Interviewer: Which surface of the target does this binder cover?

Designer: A loop and the adjoining helix of a GST N-terminal domain-containing protein from Vibrionaceae. The 91-residue minibinder meets them with helices 2, 3 and 5. Every structure and outcome here is computed, with no laboratory measurement.

Interviewer: The target sequence is: MPDLNAHSLYHREFCPYCMKVRAALKSMNLDVKLVDVSADPAAYQALVSEGGRGMVPCLHIEHEDGTVEWMYESDDIIEYFQENFAN

The starting binder, our first working design, is: NEELRRQVARIIRRMRRNGVDAEFLEIFAFNFLNGPDSPEKEVLISAAAFSMEMSRKGDEESLRRYLEKLPEDLRELAEELVEFLRRIGLQ

The first candidate changes binder Asn31 to Lys and Glu80 to Phe. Asn31 hydrogen-bonds to the backbone of target Glu13, and Glu80 rests on target Pro16 and Tyr17. Which direction does binding move?

Designer: Downward, in the prediction. Neither new residue holds a contact, and the binder sits differently, perhaps because the old pair helped position it.

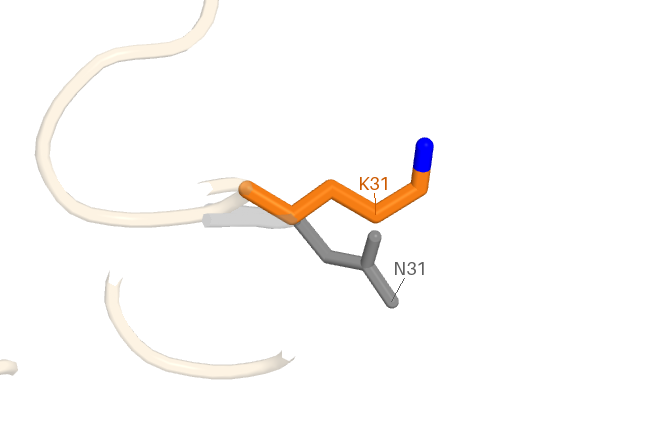
Asn31 to Lys, with the old binder overlaid on the new pose, old side chain gray and new orange; target residues, blue elsewhere, are too distant to draw. Dashes in these pictures mark polar contacts in a single prediction; the discussion ignores those that don't recur across predictions.

Interviewer: Binder Leu81 touches target Pro16, and binder Arg87 hydrogen-bonds to target Tyr17. Is binding better after Leu81 to Met and Arg87 to Glu?

Designer: Predicted better, yes, so this becomes the working design. Both contacts persist, and Glu87 also lies against target Tyr17. Binder Ile27 and Phe28 gain target Arg22 and Met19, respectively. The fit may be closer, though neither edit can be credited alone.

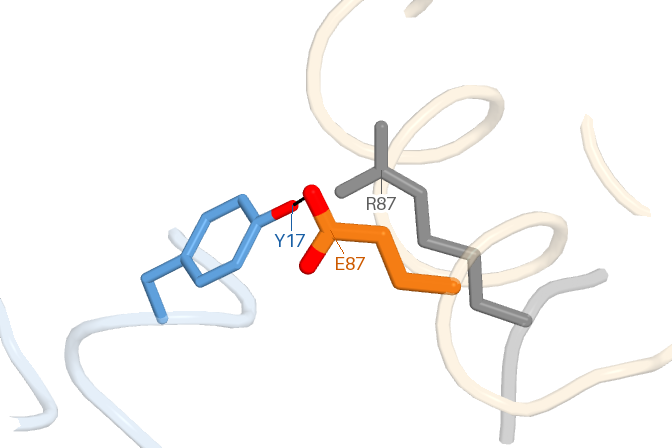
Arg87 to Glu, beside target Tyr17.

Interviewer: Binder Phe84 covers target Pro16 and Tyr17, and binder Glu87 bonds to that tyrosine. Does Phe84 to Leu with Glu87 to Asp improve or spoil binding?

Designer: It is expected to spoil it badly. Both replacements keep their partners, and Leu84 adds target Lys20, but contacts elsewhere with target Phe14, Tyr17 and Met19 disappear. The smaller side chains may shift how the binder rests.

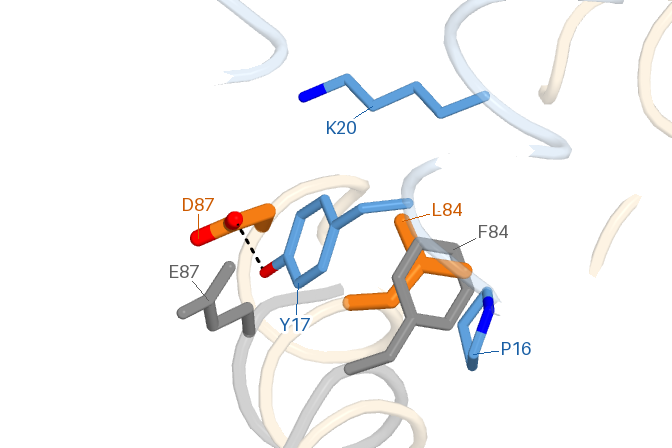
Phe84 to Leu and Glu87 to Asp, with target Pro16, Tyr17 and Lys20.

Interviewer: Binder Ala49 and Leu77 currently make no stable contact. Should Ala49 to Phe with Leu77 to Phe bind worse than the working design?

Designer: No, it is predicted to bind better, and both edits carry forward. Phe49 stays off the target, while Phe77 lies against target Arg12, which also gains a salt bridge from binder Glu40. The aromatic ring plausibly suits arginine's flat, charged end.

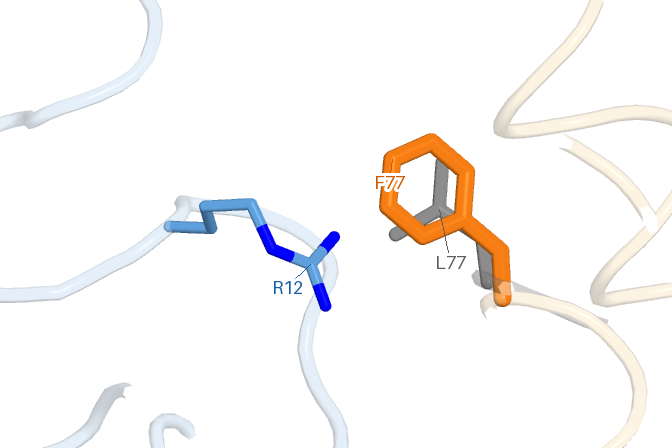
Leu77 to Phe, beside target Arg12.

Interviewer: Binder Glu26 grazes target Lys26, and binder Met81 sits on target Pro16. Does Glu26 to Phe with Met81 to Tyr improve binding?

Designer: No, predicted binding declines sharply. The binder cannot be placed reliably, so contacts offer no explanation.

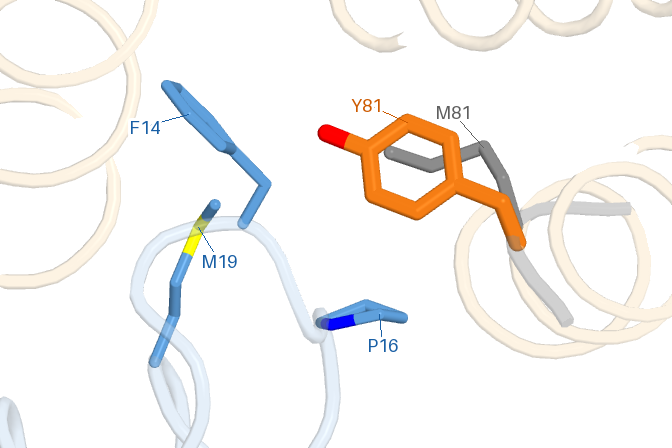
Met81 to Tyr, with target Phe14, Pro16 and Met19.

Interviewer: Binder Ile27 nestles among target Met19, Arg22 and Ala23, while binder Glu87 bonds to target Tyr17. Should Ile27 to Asp with Glu87 to Leu go into affinity maturation?

Designer: No, the pair severely undermines modelled binding. Again no trustworthy placement emerges. Putting a charge on a largely nonpolar patch may be costly.

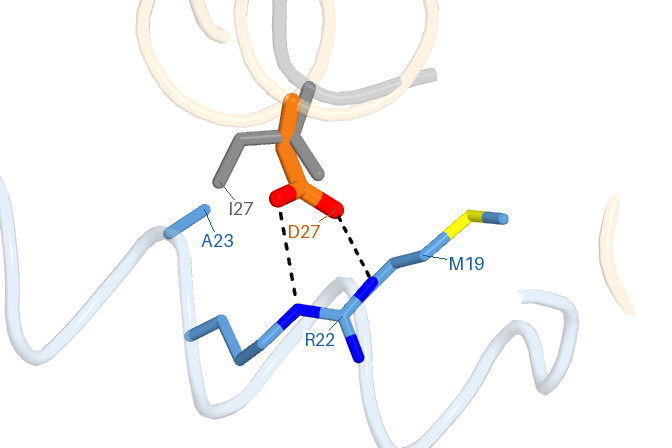
Ile27 to Asp, with target Met19, Arg22 and Ala23.

Interviewer: Binder Leu44 leans on target Phe14, and binder Glu83 brushes target Tyr17. Where does binding move with Leu44 to Phe and Glu83 to Gln?

Designer: Far downward, as computed. Gln83 still brushes the tyrosine, but Phe44 meets target Pro16 instead, and binder Glu40 and Glu80 lose their salt bridges to target Arg12. The bulkier ring may displace the binder from the loop.

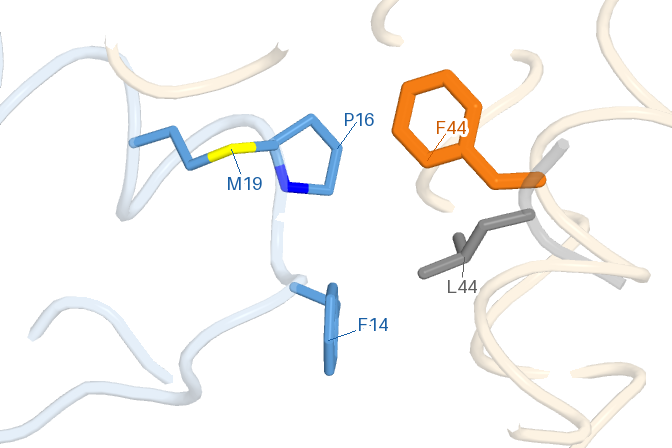
Leu44 to Phe, with target Phe14, Pro16 and Met19.

Interviewer: Binder Phe77 and Glu80 both engage target Arg12, and the glutamate also touches target Pro16 and Tyr17. Is binding better after Phe77 to Tyr and Glu80 to Leu?

Designer: No, it is predicted to be much worse. Tyr77 hydrogen-bonds to the arginine, but Leu80 keeps only target Tyr17, and binder Glu40 also loses its bridge. A hydrogen bond probably cannot replace that charge pairing.

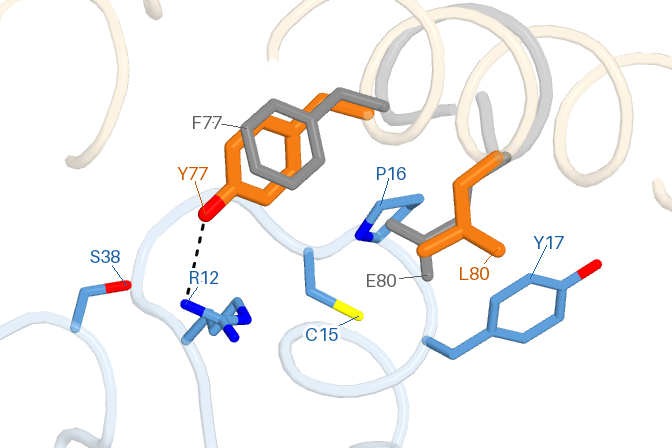
Phe77 to Tyr and Glu80 to Leu, with target Arg12, Pro16 and Tyr17.

Interviewer: Binder Glu26 skims target Lys26, and binder Glu80 pairs with target Arg12. Does Glu26 to Asp with Glu80 to Val help or spoil binding?

Designer: It greatly spoils predicted binding. Asp26 has no lasting contact. Val80 still touches target Pro16 and Tyr17, but the bridges to target Arg12 vanish, suggesting that nonpolar contact is insufficient here.

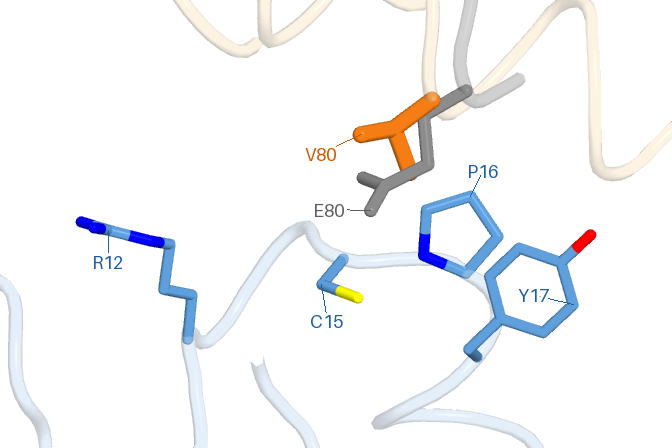
Glu80 to Val, with target Arg12, Cys15, Pro16 and Tyr17.

Interviewer: Neither Arg10 nor Phe30 of the binder consistently touches the target. Should Arg10 to Glu with Phe30 to Asp bind worse?

Designer: No, it is expected to bind better, and it becomes the working design. Neither new residue engages the target, although binder Phe84 gains a backbone hydrogen bond with target Tyr17. The contacts leave this largely unexplained.

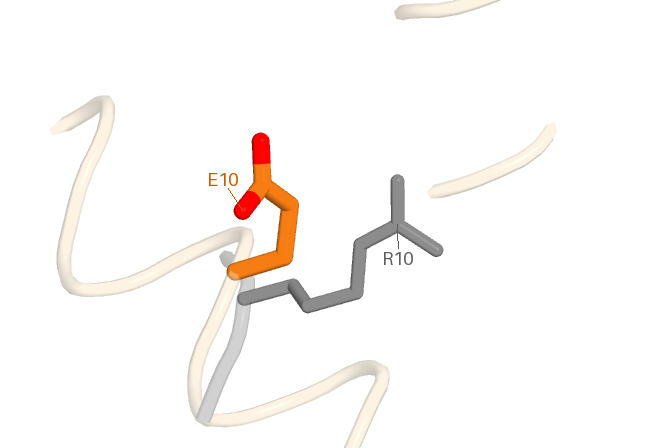
Arg10 to Glu, with no target residue near enough to draw.

Interviewer: Binder Glu26 now forms a salt bridge with target Lys26, and binder Phe32 lies against target Phe14 and Met19. Does Glu26 to Gln with Phe32 to Val improve binding?

Designer: No, modelled binding declines. Gln26 only grazes the lysine, and Val32 scarcely reaches target Phe14. Lost charge and lost bulk could both contribute.

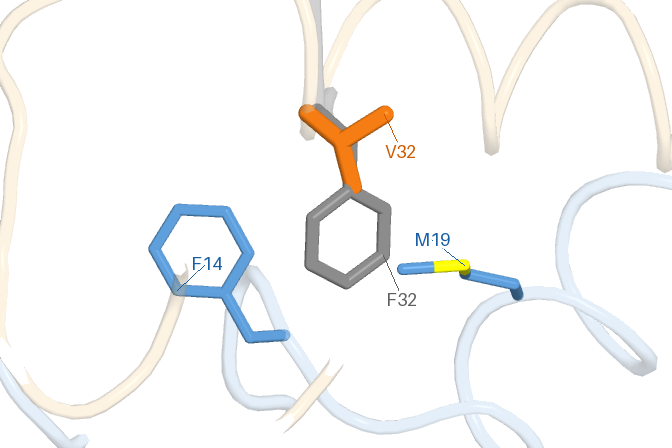
Phe32 to Val, with target Phe14 and Met19.

Interviewer: Binder Phe84 and Glu87 both touch and hydrogen-bond to target Tyr17. Should Phe84 to Tyr with Glu87 to Val go forward?

Designer: It's optional: predicted binding is about the same, and the working design stays. Those hydrogen bonds go and Val87 hardly touches, but Tyr84 still covers target Pro16 and Tyr17. The ring may matter more than the bonds.

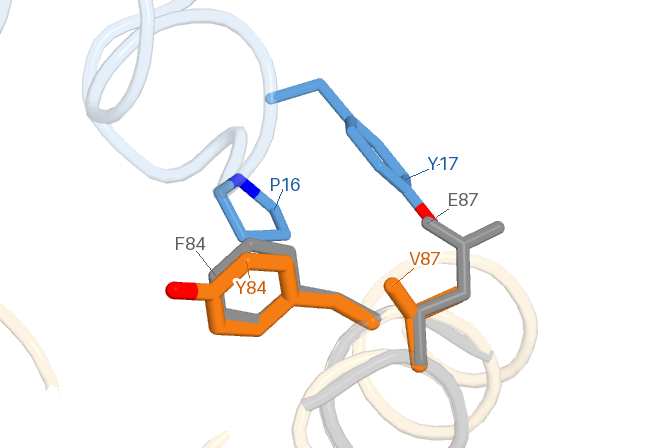
Phe84 to Tyr and Glu87 to Val, with target Pro16 and Tyr17.

Interviewer: Take Glu26 to Gln with Phe32 to Pro, replacing the partners of target Lys26, Phe14 and Met19. Which way does binding move?

Designer: Steeply downward, in the prediction. Neither replacement keeps a contact, and the binder docks differently. Proline lacks the backbone hydrogen that helices use, so it may distort helix 2.

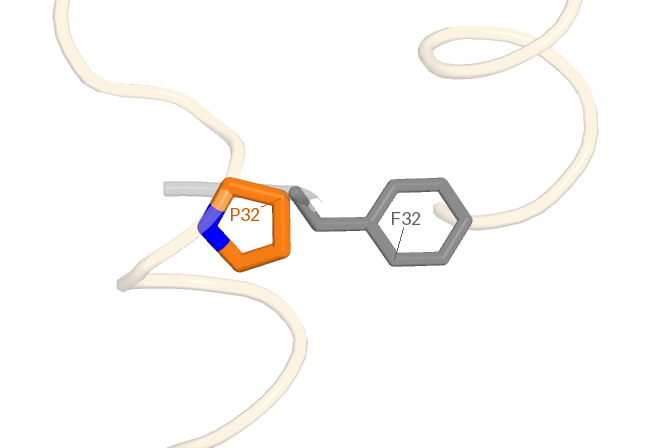
Phe32 to Pro, with the old binder overlaid on the new pose and no target residue within drawing range.

Interviewer: Binder Glu80 bridges to target Arg12, and binder Met81 meets target Pro16. Is binding better after Glu80 to Tyr and Met81 to Val?

Designer: No, computed binding is far worse. Val81 keeps the proline, but Tyr80 merely skims target Pro16, Tyr17 and Met55. A new bridge from binder Glu87 to target Lys20 apparently cannot compensate for the lost one.

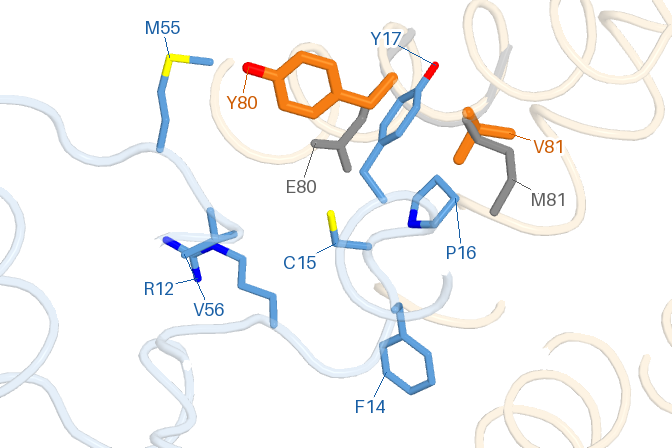
Edits Glu80 to Tyr and Met81 to Val, with target Arg12, Pro16, Tyr17 and Met55.

Interviewer: Binder Phe24 covers target Met19, Lys20 and Ala23, and binder Phe77 flanks target Arg12. Does Phe24 to Trp with Phe77 to Ile improve or spoil binding?

Designer: It is predicted to spoil it severely. Trp24 hydrogen-bonds to the backbone of target Pro16, and Ile77 trades the arginine for target Phe14. Binder Asn31 and Phe32 lose target Met19, possibly pushed away by the larger tryptophan.

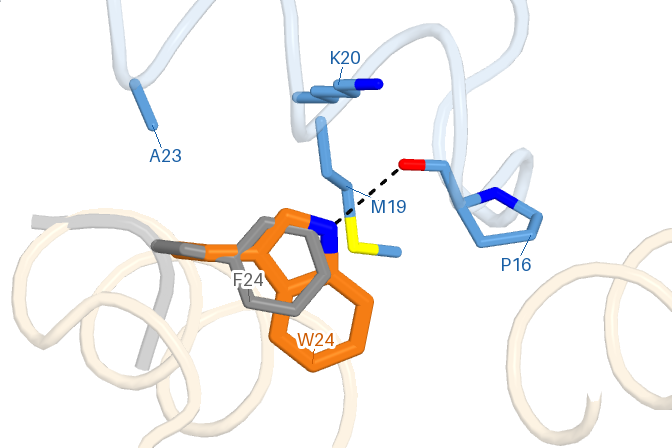
Phe24 to Trp, with target Pro16, Met19, Lys20 and Ala23.

Interviewer: Binder Glu23 bridges to target Lys26, and binder Ile27 contacts target Met19, Arg22 and Ala23. Should Glu23 to Tyr with Ile27 to Asp bind worse?

Designer: Yes, it is predicted worse than the working design. Tyr23 lies along target Ala23, Lys26 and Ser27, and Asp27 bridges to target Arg22. That seemingly fails to repay the lost isoleucine packing, lysine bridge and hydrogen bond from binder Asn31.

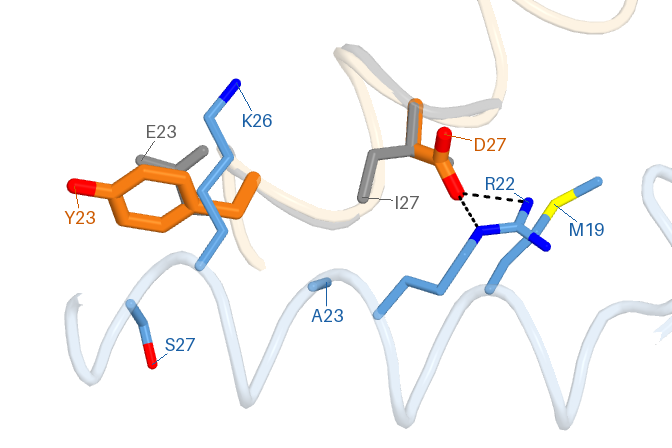
Glu23 to Tyr and Ile27 to Asp, with target Met19, Arg22, Ala23, Lys26 and Ser27.

Interviewer: Binder Phe77 touches target Arg12, and binder Phe84 touches target Pro16 and Tyr17. Does Phe77 to Trp with Phe84 to Val improve binding?

Designer: No, expected binding falls sharply. Both keep their partners, but position 84's backbone hydrogen bond goes, as does binder Glu23's salt bridge. Valine may be too small to replace the ring.

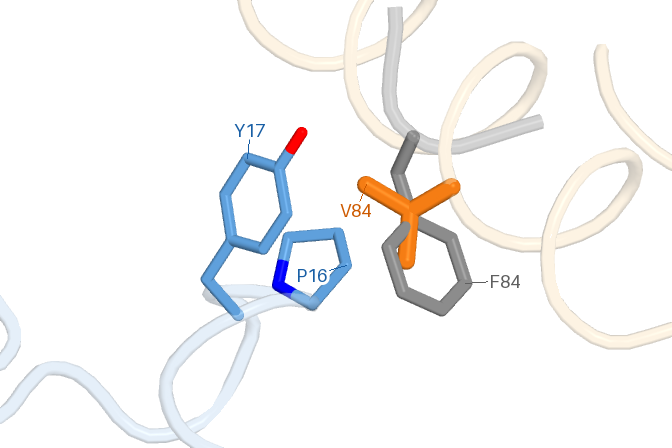
Phe84 to Val, with target Pro16 and Tyr17.

Interviewer: Binder Glu80 and Phe84 share target Pro16 and Tyr17. Should Glu80 to Tyr with Phe84 to Leu go into affinity maturation?

Designer: No, the pair greatly undermines predicted binding. Tyr80 keeps those partners but Leu84 disengages, and target Arg12 loses both position 80's bridge and binder Phe77. Removing acid and ring together probably loosens helix 5's hold.

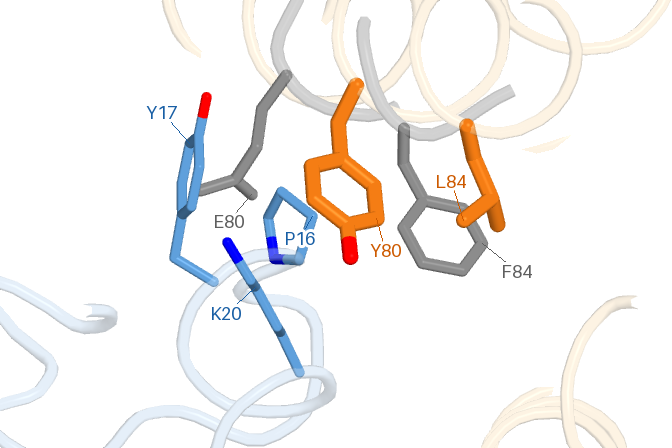
Glu80 to Tyr and Phe84 to Leu, with the old binder overlaid on the new pose, near target Pro16, Tyr17 and Lys20.

Interviewer: Which design ranks highest overall?

Designer: The one carrying Arg10 to Glu, Phe30 to Asp, Ala49 to Phe, Leu77 to Phe, Leu81 to Met and Arg87 to Glu. Its interface is confidently modelled, and its predicted binding far exceeds the start's.

Its sequence is: NEELRRQVAEIIRRMRRNGVDAEFLEIFADNFLNGPDSPEKEVLISAAFFSMEMSRKGDEESLRRYLEKLPEDLREFAEEMVEFLREIGLQ

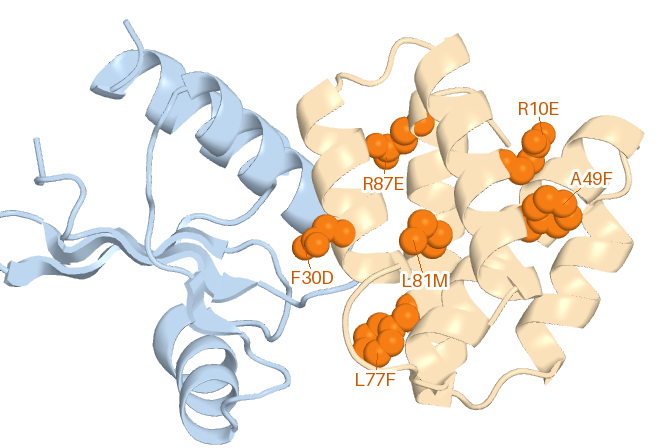
The whole final complex, target pale blue and binder pale orange, with side chains that differ from the start as orange spheres.

Interviewer: What does this target want from a binder?

Designer: The edits come in pairs, so individual preferences are inferred. The predictions favor nonpolar cover over target Phe14, Met19 and Ala23 from binder Phe24, Ile27, Phe28, Phe32 and Leu44, with binder Asn31 bonding to the loop's backbone. Around target Arg12, they favor the binder's acidic Glu40 and Glu80 beside its Phe77 ring. Target Pro16 and Tyr17 suit binder Met81 and an aromatic residue at 84, and target Lys26 suits binder Glu23 and Glu26. Binder position 87 seems more forgiving.

They disfavor replacing the binder's Glu80 with nonpolar or aromatic residues, removing its rings at 32 or 84, putting aspartate at 27, or adding bulk at 24 or 44, even where a new contact appears.